# A minibinder for a Sphingomonadaceae NlpE N-terminal domain-containing protein

Target sequence: MIAALLAALLLAPAADPRPPASIDGYPIGGIGRQSLPAKGCAAYLFSTGATRTLVAMAGAEAGTLRIALDGKERDYARASSGTVADLGFAETTRYVAGDTALTLTMTVSRRPDLAQGALVSDATLLVERAGKDGVIMPLAGMIGCAS

Starting binder sequence: MDQFKLSKEQIKTLNLFFEIQIFRGKNGAEEEFYSPEIKEKIKKFKKLAEKYGLDFLIKQLEN

A model of the two together, with the target as the first chain:
């Protein structure tokens, strides 16, 4: 229901607009606002639980995945992927930085009437950190492309 | 989990969002870089986003 997507807005304090440090109990939080890159495609990926908060931004050309772990926003570099398909993304891509590895899996759906992108109907983000249990978070969103 | 099932009006709203985001990516995201045309598109987008349940995207345009 659309009302569930607005619950976090109704609870928002009057203070700092910083994204939440944790979503639905995950160590994964929100990231700040994102613009499309000047070239190529990027995926905006949102939480699907109690709120629809921007969790991740993946850039096809830059080969990066941006997320916030424990309130710290960071870019992770593509280390490997399956076959790169439409719009510059593979179904599954692995990103790394430091001792952290991220695995992003996306189901991409093209629409004829969505001129500059696609929908991400289903995605998962697996976070693996040294010495910690893995975390898997469901996501959904869209891909937008600059010409 | 579920595939996005978006109406034609929601898709038009997303196309407008992407037009704005493409401009912001090429020219700069701050209001001082906006043309009158982009400012009008942003006003239109905000109205459509609220009407068609895409208001969560409005945060991507805030400074």
């Amino acid at each position: 229901m659309i009302a569930a997507l607005l619950a976090a807005l109704l609870l928002a304090p009057a203070a700092d607009p910083r994204p939440p440090a944790s979503i639905d109990g995950y160590p994964i939080g929100g990231i700040g606002r994102q613009s499309l890159p000047a070239k190529g495609c990027a995926a905006y990926l949102f939480s699907t639980g109690a709120t629809r908060t921007l969790v991740a931004m993946a850039g096809a050309e830059a080969g990066t995945l941006r997320i916030a772990l424990d309130g710290k926003e960071r870019d992770y570099a593509r280390a490997s992927s399956g076959t790169v398909a439409d719009l510059g993304f593979a179904e599954t891509t692995r990103y790394v930085a430091g001792d952290t590895a991220l695995t992003l899996t996306m189901t991409v759906s093209r629409r004829p009437d969505l001129a500059q992108g696609a929908l991400v109907s289903d995605a998962t983000l697996l976070v693996e950190r040294a010495g910690k249990d893995g975390v898997i978070m469901p996501l959904a969103g869209m891909i937008g492309c600059a010409s | 989990m579920d595939q996005f099932k978006l109406s034609k009006e929601q898709i038009k709203t997303l196309n407008l969002f992407f037009e704005i985001q493409i401009f912001r990516g090429k020219n700069g995201a701050e209001e001082e870089f906006y043309s009158p045309e982009i400012k009008e598109k942003i006003k239109k987008f905000k109205k459509l986003a609220e009407k068609y349940g895409l208001d969560f995207l409005i945060k991507q345009l805030e400074n």

The target is an NlpE N-terminal domain-containing protein from Sphingomonadaceae. Its site combines strands bearing aromatic and aliphatic side chains (Y44, F46, L119, M142) with loops around R33, L114 and A146. The 63-residue binder meets this surface through helix 1, helix 3 and neighbouring loops. All structures and binding effects described here are computed predictions, not measurements.

Each variant is made from the best design so far, called the reference, and compared with it. Edits always name binder residues.

## The N-terminal loop and early helix 1

With F4→R and I11→Y together, the binder is predicted to bind less readily than the starting design. In that reference, binder F4 rests against target R52, L119, A140 and G141, and binder I11 against target R111, D113 and L114. The variant cannot be placed reliably, so its contacts are unknown. Repulsion from target R52 or crowding by the tyrosine could be responsible, but the effects cannot be separated.

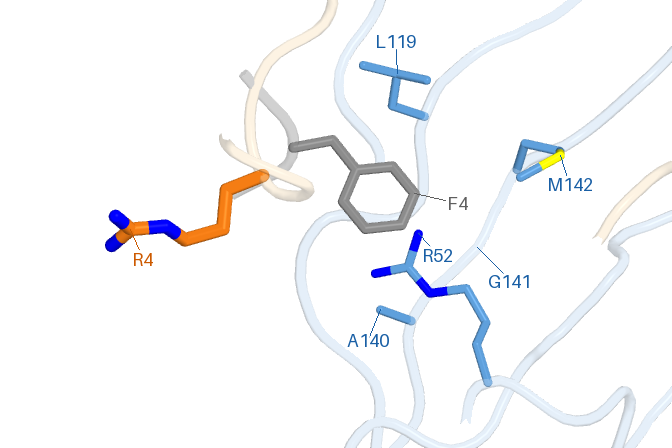
F4→R near target R52, L119 and A140, with the variant laid onto the reference pose; the old side chain is gray, the new one orange and target residues blue. The close-ups each come from a single predicted structure, whose polar contacts are dashed; the text follows the consensus of the predictions, so the two can differ.

Alone, I11→E lowers predicted binding sharply and leaves no dependable pose. Glutamate probably suits this spot poorly because it removes a nonpolar partner for target L114 and brings a negative charge toward target D113.

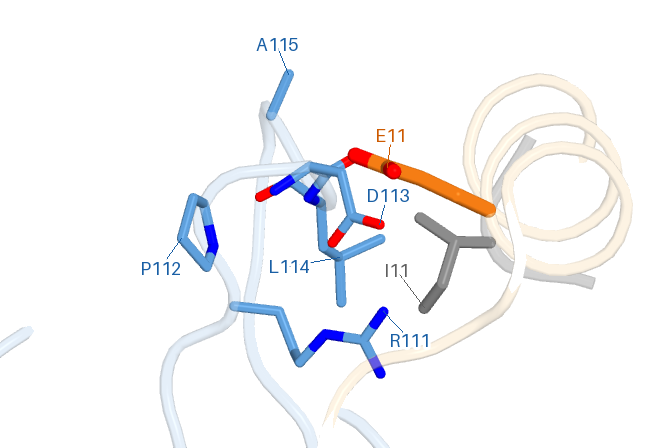
I11→E beside target R111, D113 and L114, with the variant laid onto the reference pose.

The L14→F variant looks like a step backward in the prediction. Binder L14 only grazes target L114, L119 and M142, and with phenylalanine the binder's placement becomes uncertain. Light contact need not mean spare room: a rigid ring may not fit where leucine does.

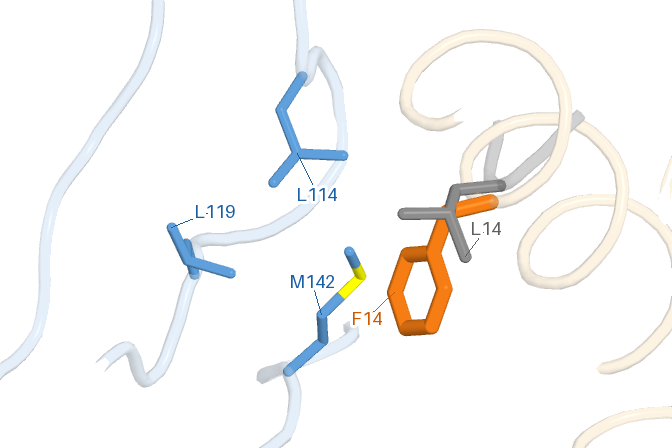
L14→F among target L114, L119 and M142.

## Helix 3 and the far end of helix 1

Carrying Q60→F, the binder is expected to engage the target less readily. Binder Q60, on helix 3, lies against target R33 and hydrogen-bonds to the backbone of target Q34. No trustworthy pose emerges for the variant, but a phenylalanine side chain cannot make that bond, which may explain the loss. The starting design remains the reference.

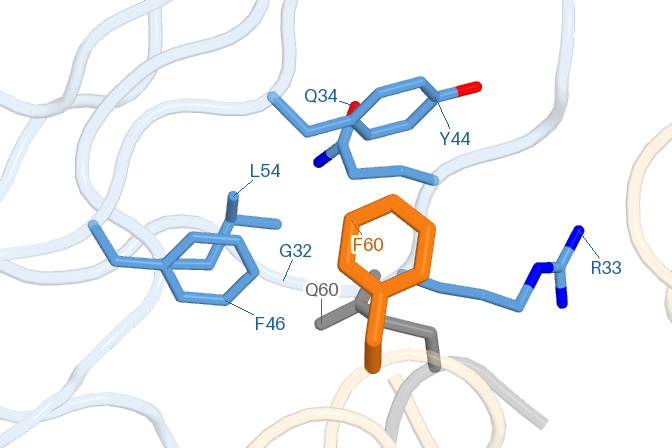
Q60→F with target R33, Q34, Y44 and F46.

On helix 1, I22→R raises predicted binding greatly. The isoleucine touches only target A146. Arginine keeps that contact, lies along target Q116, and hydrogen-bonds to Q116 and the backbone of target A115 and C145. Its length and hydrogen-bond donors appear to suit loops whose polar groups isoleucine cannot use. This variant becomes the reference.

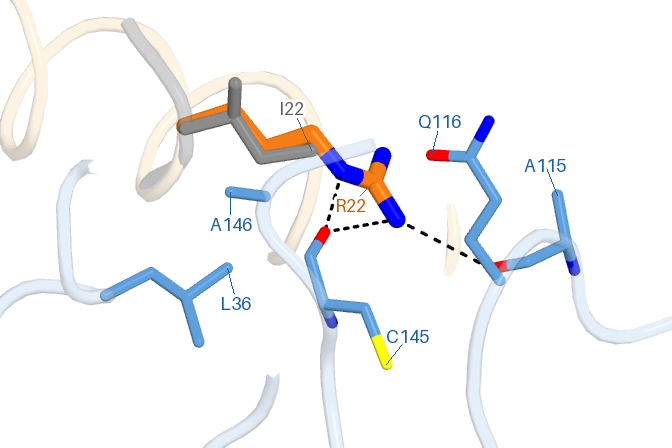
I22→R with target A115, Q116, C145 and A146.

The G25→A variant looks like a draw in modelled binding. Binder G25 skims target S35, L36 and A38, and the added methyl group settles against L36. Elsewhere, binder F18 loses contact with target L114, binder R24 its hydrogen bond to target S35, and binder Q60 its packing against target R33. Gain and losses may cancel, and the edit is not kept.

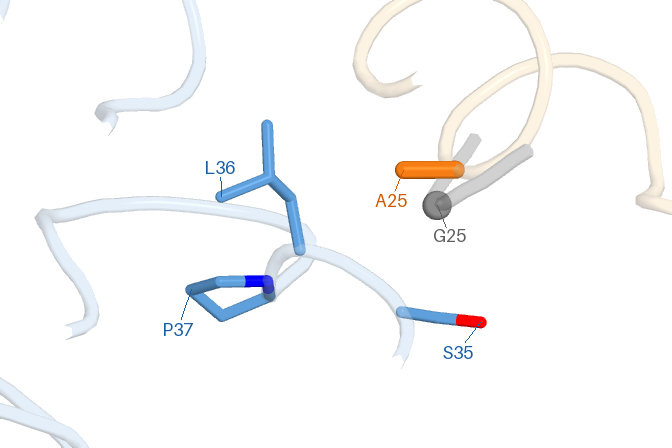
G25→A beside target S35, L36 and P37.

When Q60→F is made in the reference containing R22, the binder is predicted to bind far less readily. The edit again removes the amide that bonds to the backbone of target Q34, and again the pose is unresolved. A loss in both backgrounds suggests that aromatic bulk cannot replace this polar contact.

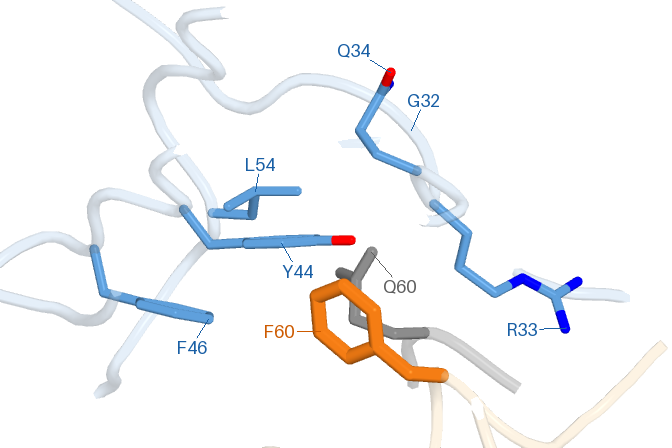
Q60→F near target G32, R33, Q34 and L54.

## The target's D113 loop and nearby strands

Here I11→K lowers predicted binding steeply. Binder I11 nestles against target R111, D113, L114 and L119, whereas lysine keeps only D113, with which it forms a salt bridge. Binder R22 gains contact with target C145 but loses its bond to target A115. The backbone bond from binder L6 to target R111 also goes, as does the contact of binder F18 with target Y44. Since both charges fare badly at position 11, nonpolar packing seems to matter more there than an ion pair.

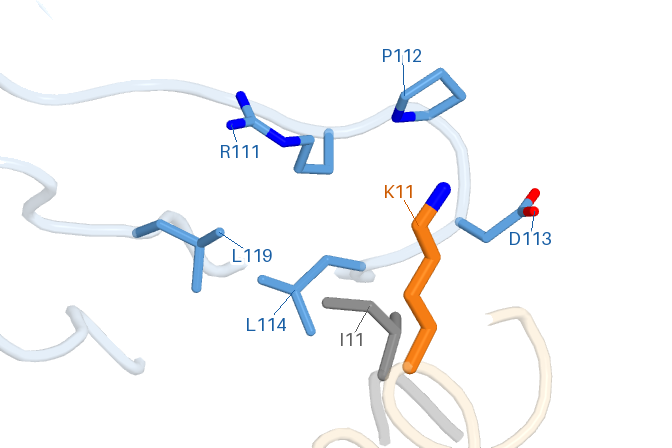
I11→K among target R111, D113, L114 and L119.

The Q3→N variant appears neutral in the prediction. Binder Q3 just brushes target S121, and the shorter amide brushes target S121 and D122. Binder F4 gains contact with S121, but neither amide engages the surface firmly, which fits the unchanged result. The reference stands.

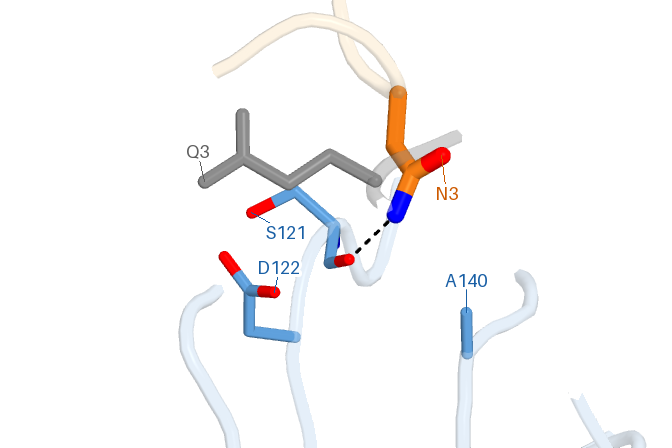
Q3→N near target S121, D122 and A140.

With Q3→F, the binder is expected to bind more readily. The new ring lies on target A140 and G141, while binder F4 gives up those residues and moves to target S121. Alanine and glycine leave a shallow surface that a flat ring can cover, and position 3 may present the ring better than position 4. The edit joins R22 in the reference.

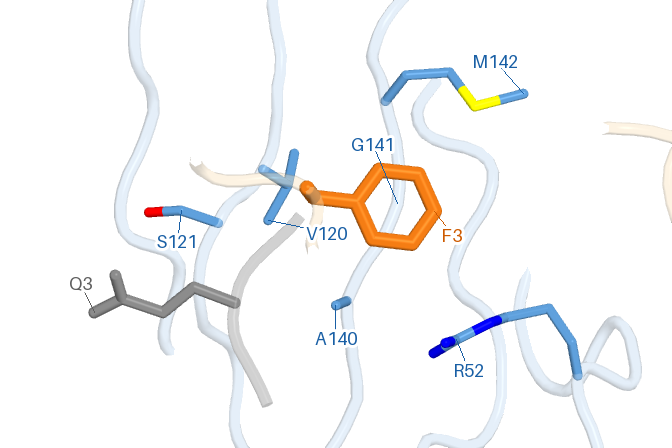
Q3→F with target R52, S121, A140 and G141, the old binder laid onto the new pose.

## The loops flanking helix 1

Together, R24→F and L61→V raise predicted binding. Binder R24 holds a positive charge near target R33, whereas F24 is neutral and only skirts target R33 and S35. Binder residue 61 scarcely reaches R33 in either form. Binder Q21 gains a bond to the backbone of target L36 and packing against target Y44, and the backbone of binder A29 bonds to target R33, although binder R22 stops packing against target Q116. Relief of repulsion is plausible, but neither edit is tested alone. Both are carried forward.

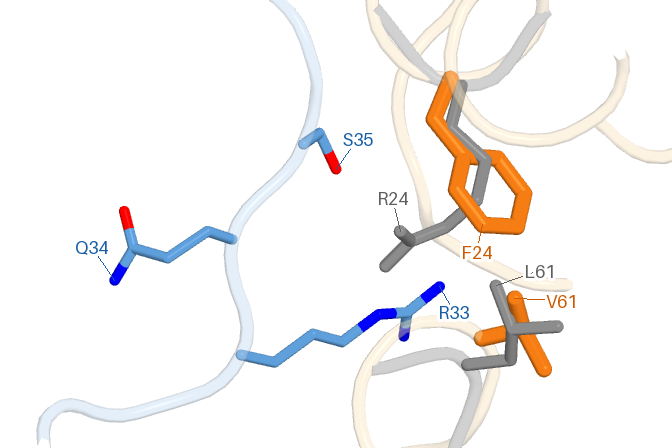
R24→F and L61→V around target R33, Q34 and S35.

The N15→K variant looks level with the reference in computed binding. Binder N15 touches target L114 and hydrogen-bonds to the backbone of target D113 and A115. Lysine retains only the D113 bond, and the contacts do not explain why this costs so little. N15 stays.

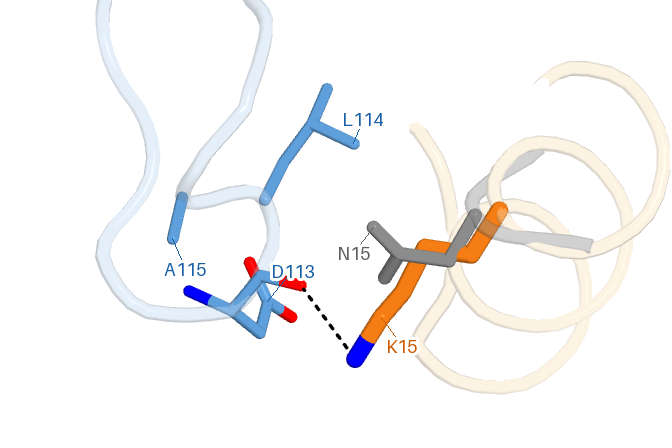
N15→K beside target D113, L114 and A115.

Given F4→D and N15→Q, the binder is predicted to bind about as before. Binder F4 now rests only on target S121, which aspartate hardly reaches. Binder Q15 preserves the contact with target L114 and the bond to target A115, but not the bond to target D113. Binder R22 gains a bond to target Q116, while binder A29 loses its bond to target R33. Position 4 may matter little once binder F3 covers its former patch. Neither edit is kept.

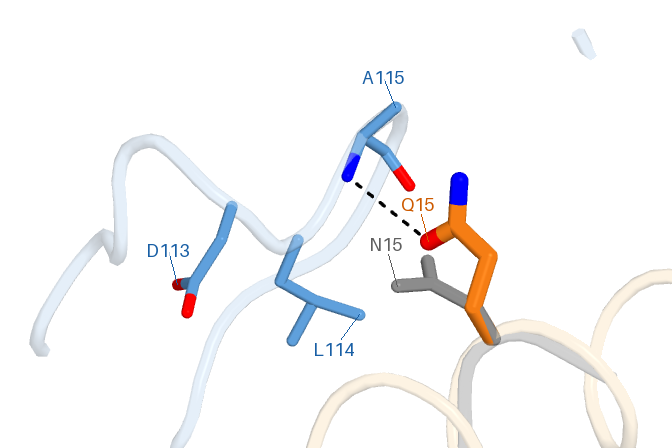
N15→Q beside target D113, L114 and A115.

## Around target F46, S35 and Y44

On helix 3, F56→L keeps predicted binding steady. Binder F56 contacts target F46 and R52, and leucine holds on to F46 alone. Binder M1 and F3 also lose their packing against R52, while binder R22 gains a bond to target Q116. A smaller hydrophobic side chain seems sufficient, but the reference is unchanged.

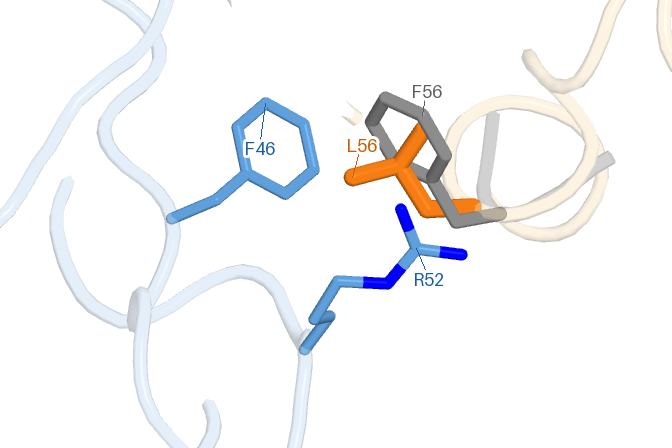
F56→L with target F46 and R52.

The F24→T variant looks like an even trade in modelled binding. Threonine replaces the ring's glancing contacts with a hydrogen bond to target S35, and binder F3 gains target M142. In exchange, binder I11 loses target L119, binder F17 loses target M142, and binder Q21 loses its bond to target L36. Position 24 apparently does not need a ring, though F24 is retained.

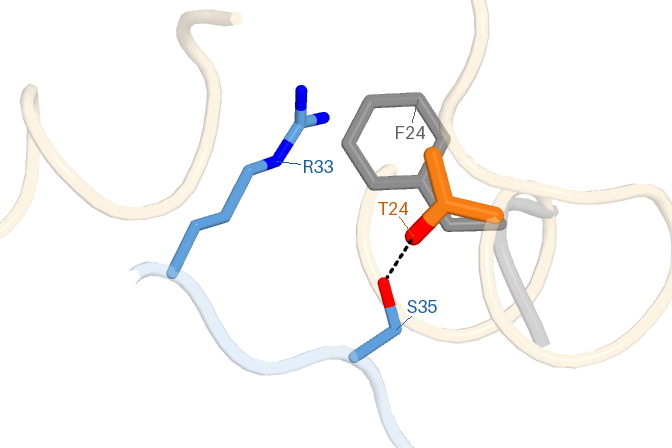
F24→T beside target R33 and S35.

With Q21→L, the binder is expected to bind less readily. Binder Q21 fits against target L36 and Y44 and hydrogen-bonds to Y44 and the backbone of target Q34 and L36. Leucine keeps only the packing against Y44. Binder M1 and F3 also let go of target R52, while binder F3 gains target M142 and binder R22 gains target L36 and Q116. These gains probably cannot replace the amide's hydrogen bonds, and Q21 stays.

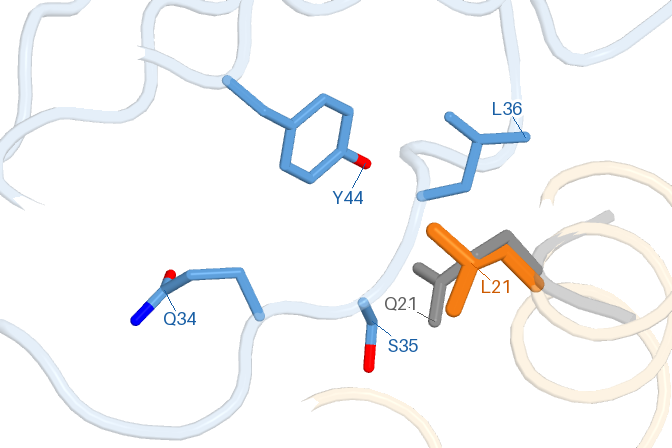
Q21→L among target Q34, S35, L36 and Y44.

## The whole interface

The best design in the series carries Q3→F, I22→R, R24→F and L61→V. It is predicted to bind far better than the starting design, and its interface is modelled with confidence.

Final binder sequence: MDFFKLSKEQIKTLNLFFEIQRFFGKNGAEEEFYSPEIKEKIKKFKKLAEKYGLDFLIKQVEN

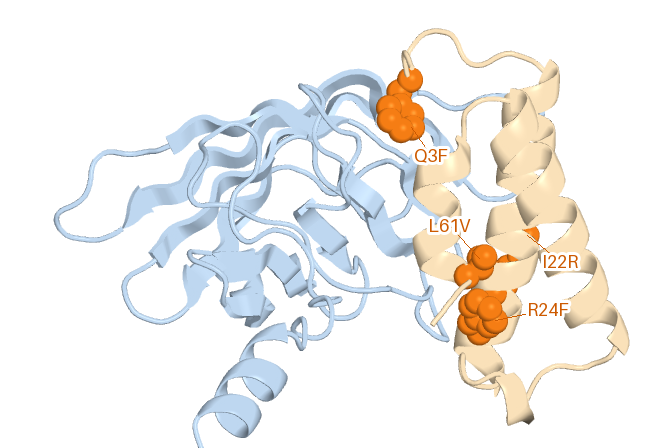
The final complex, with the target pale blue, the binder pale orange and the side chains that differ from the start as orange spheres.

The predictions favor a hydrophobic face on helix 1, bordered by side chains that hydrogen-bond to the backbone of the target's loops. Binder I11, L14, F17 and F18 cover target Y44, L114, L119 and M142, while binder F56 and L57 cover target F46. Of these, F17, F18 and L57 are never varied, so their roles rest on contacts alone.

The favored polar residues are arginine at binder position 22, reaching the backbone of target C145, and glutamines at 21 and 60, reaching that of target Q34. Phenylalanine is favored at position 3, over target A140 and G141. An uncharged residue at 24 appears suitable near target R33, although its advantage is seen only alongside V61. Positions 15, 25 and 56 tolerate the replacements tried, as does position 4 in the presence of F3 and Q15.

The predictions argue against either charge at binder position 11, a phenylalanine ring at 14, and nonpolar replacements for the glutamines at 21 and 60.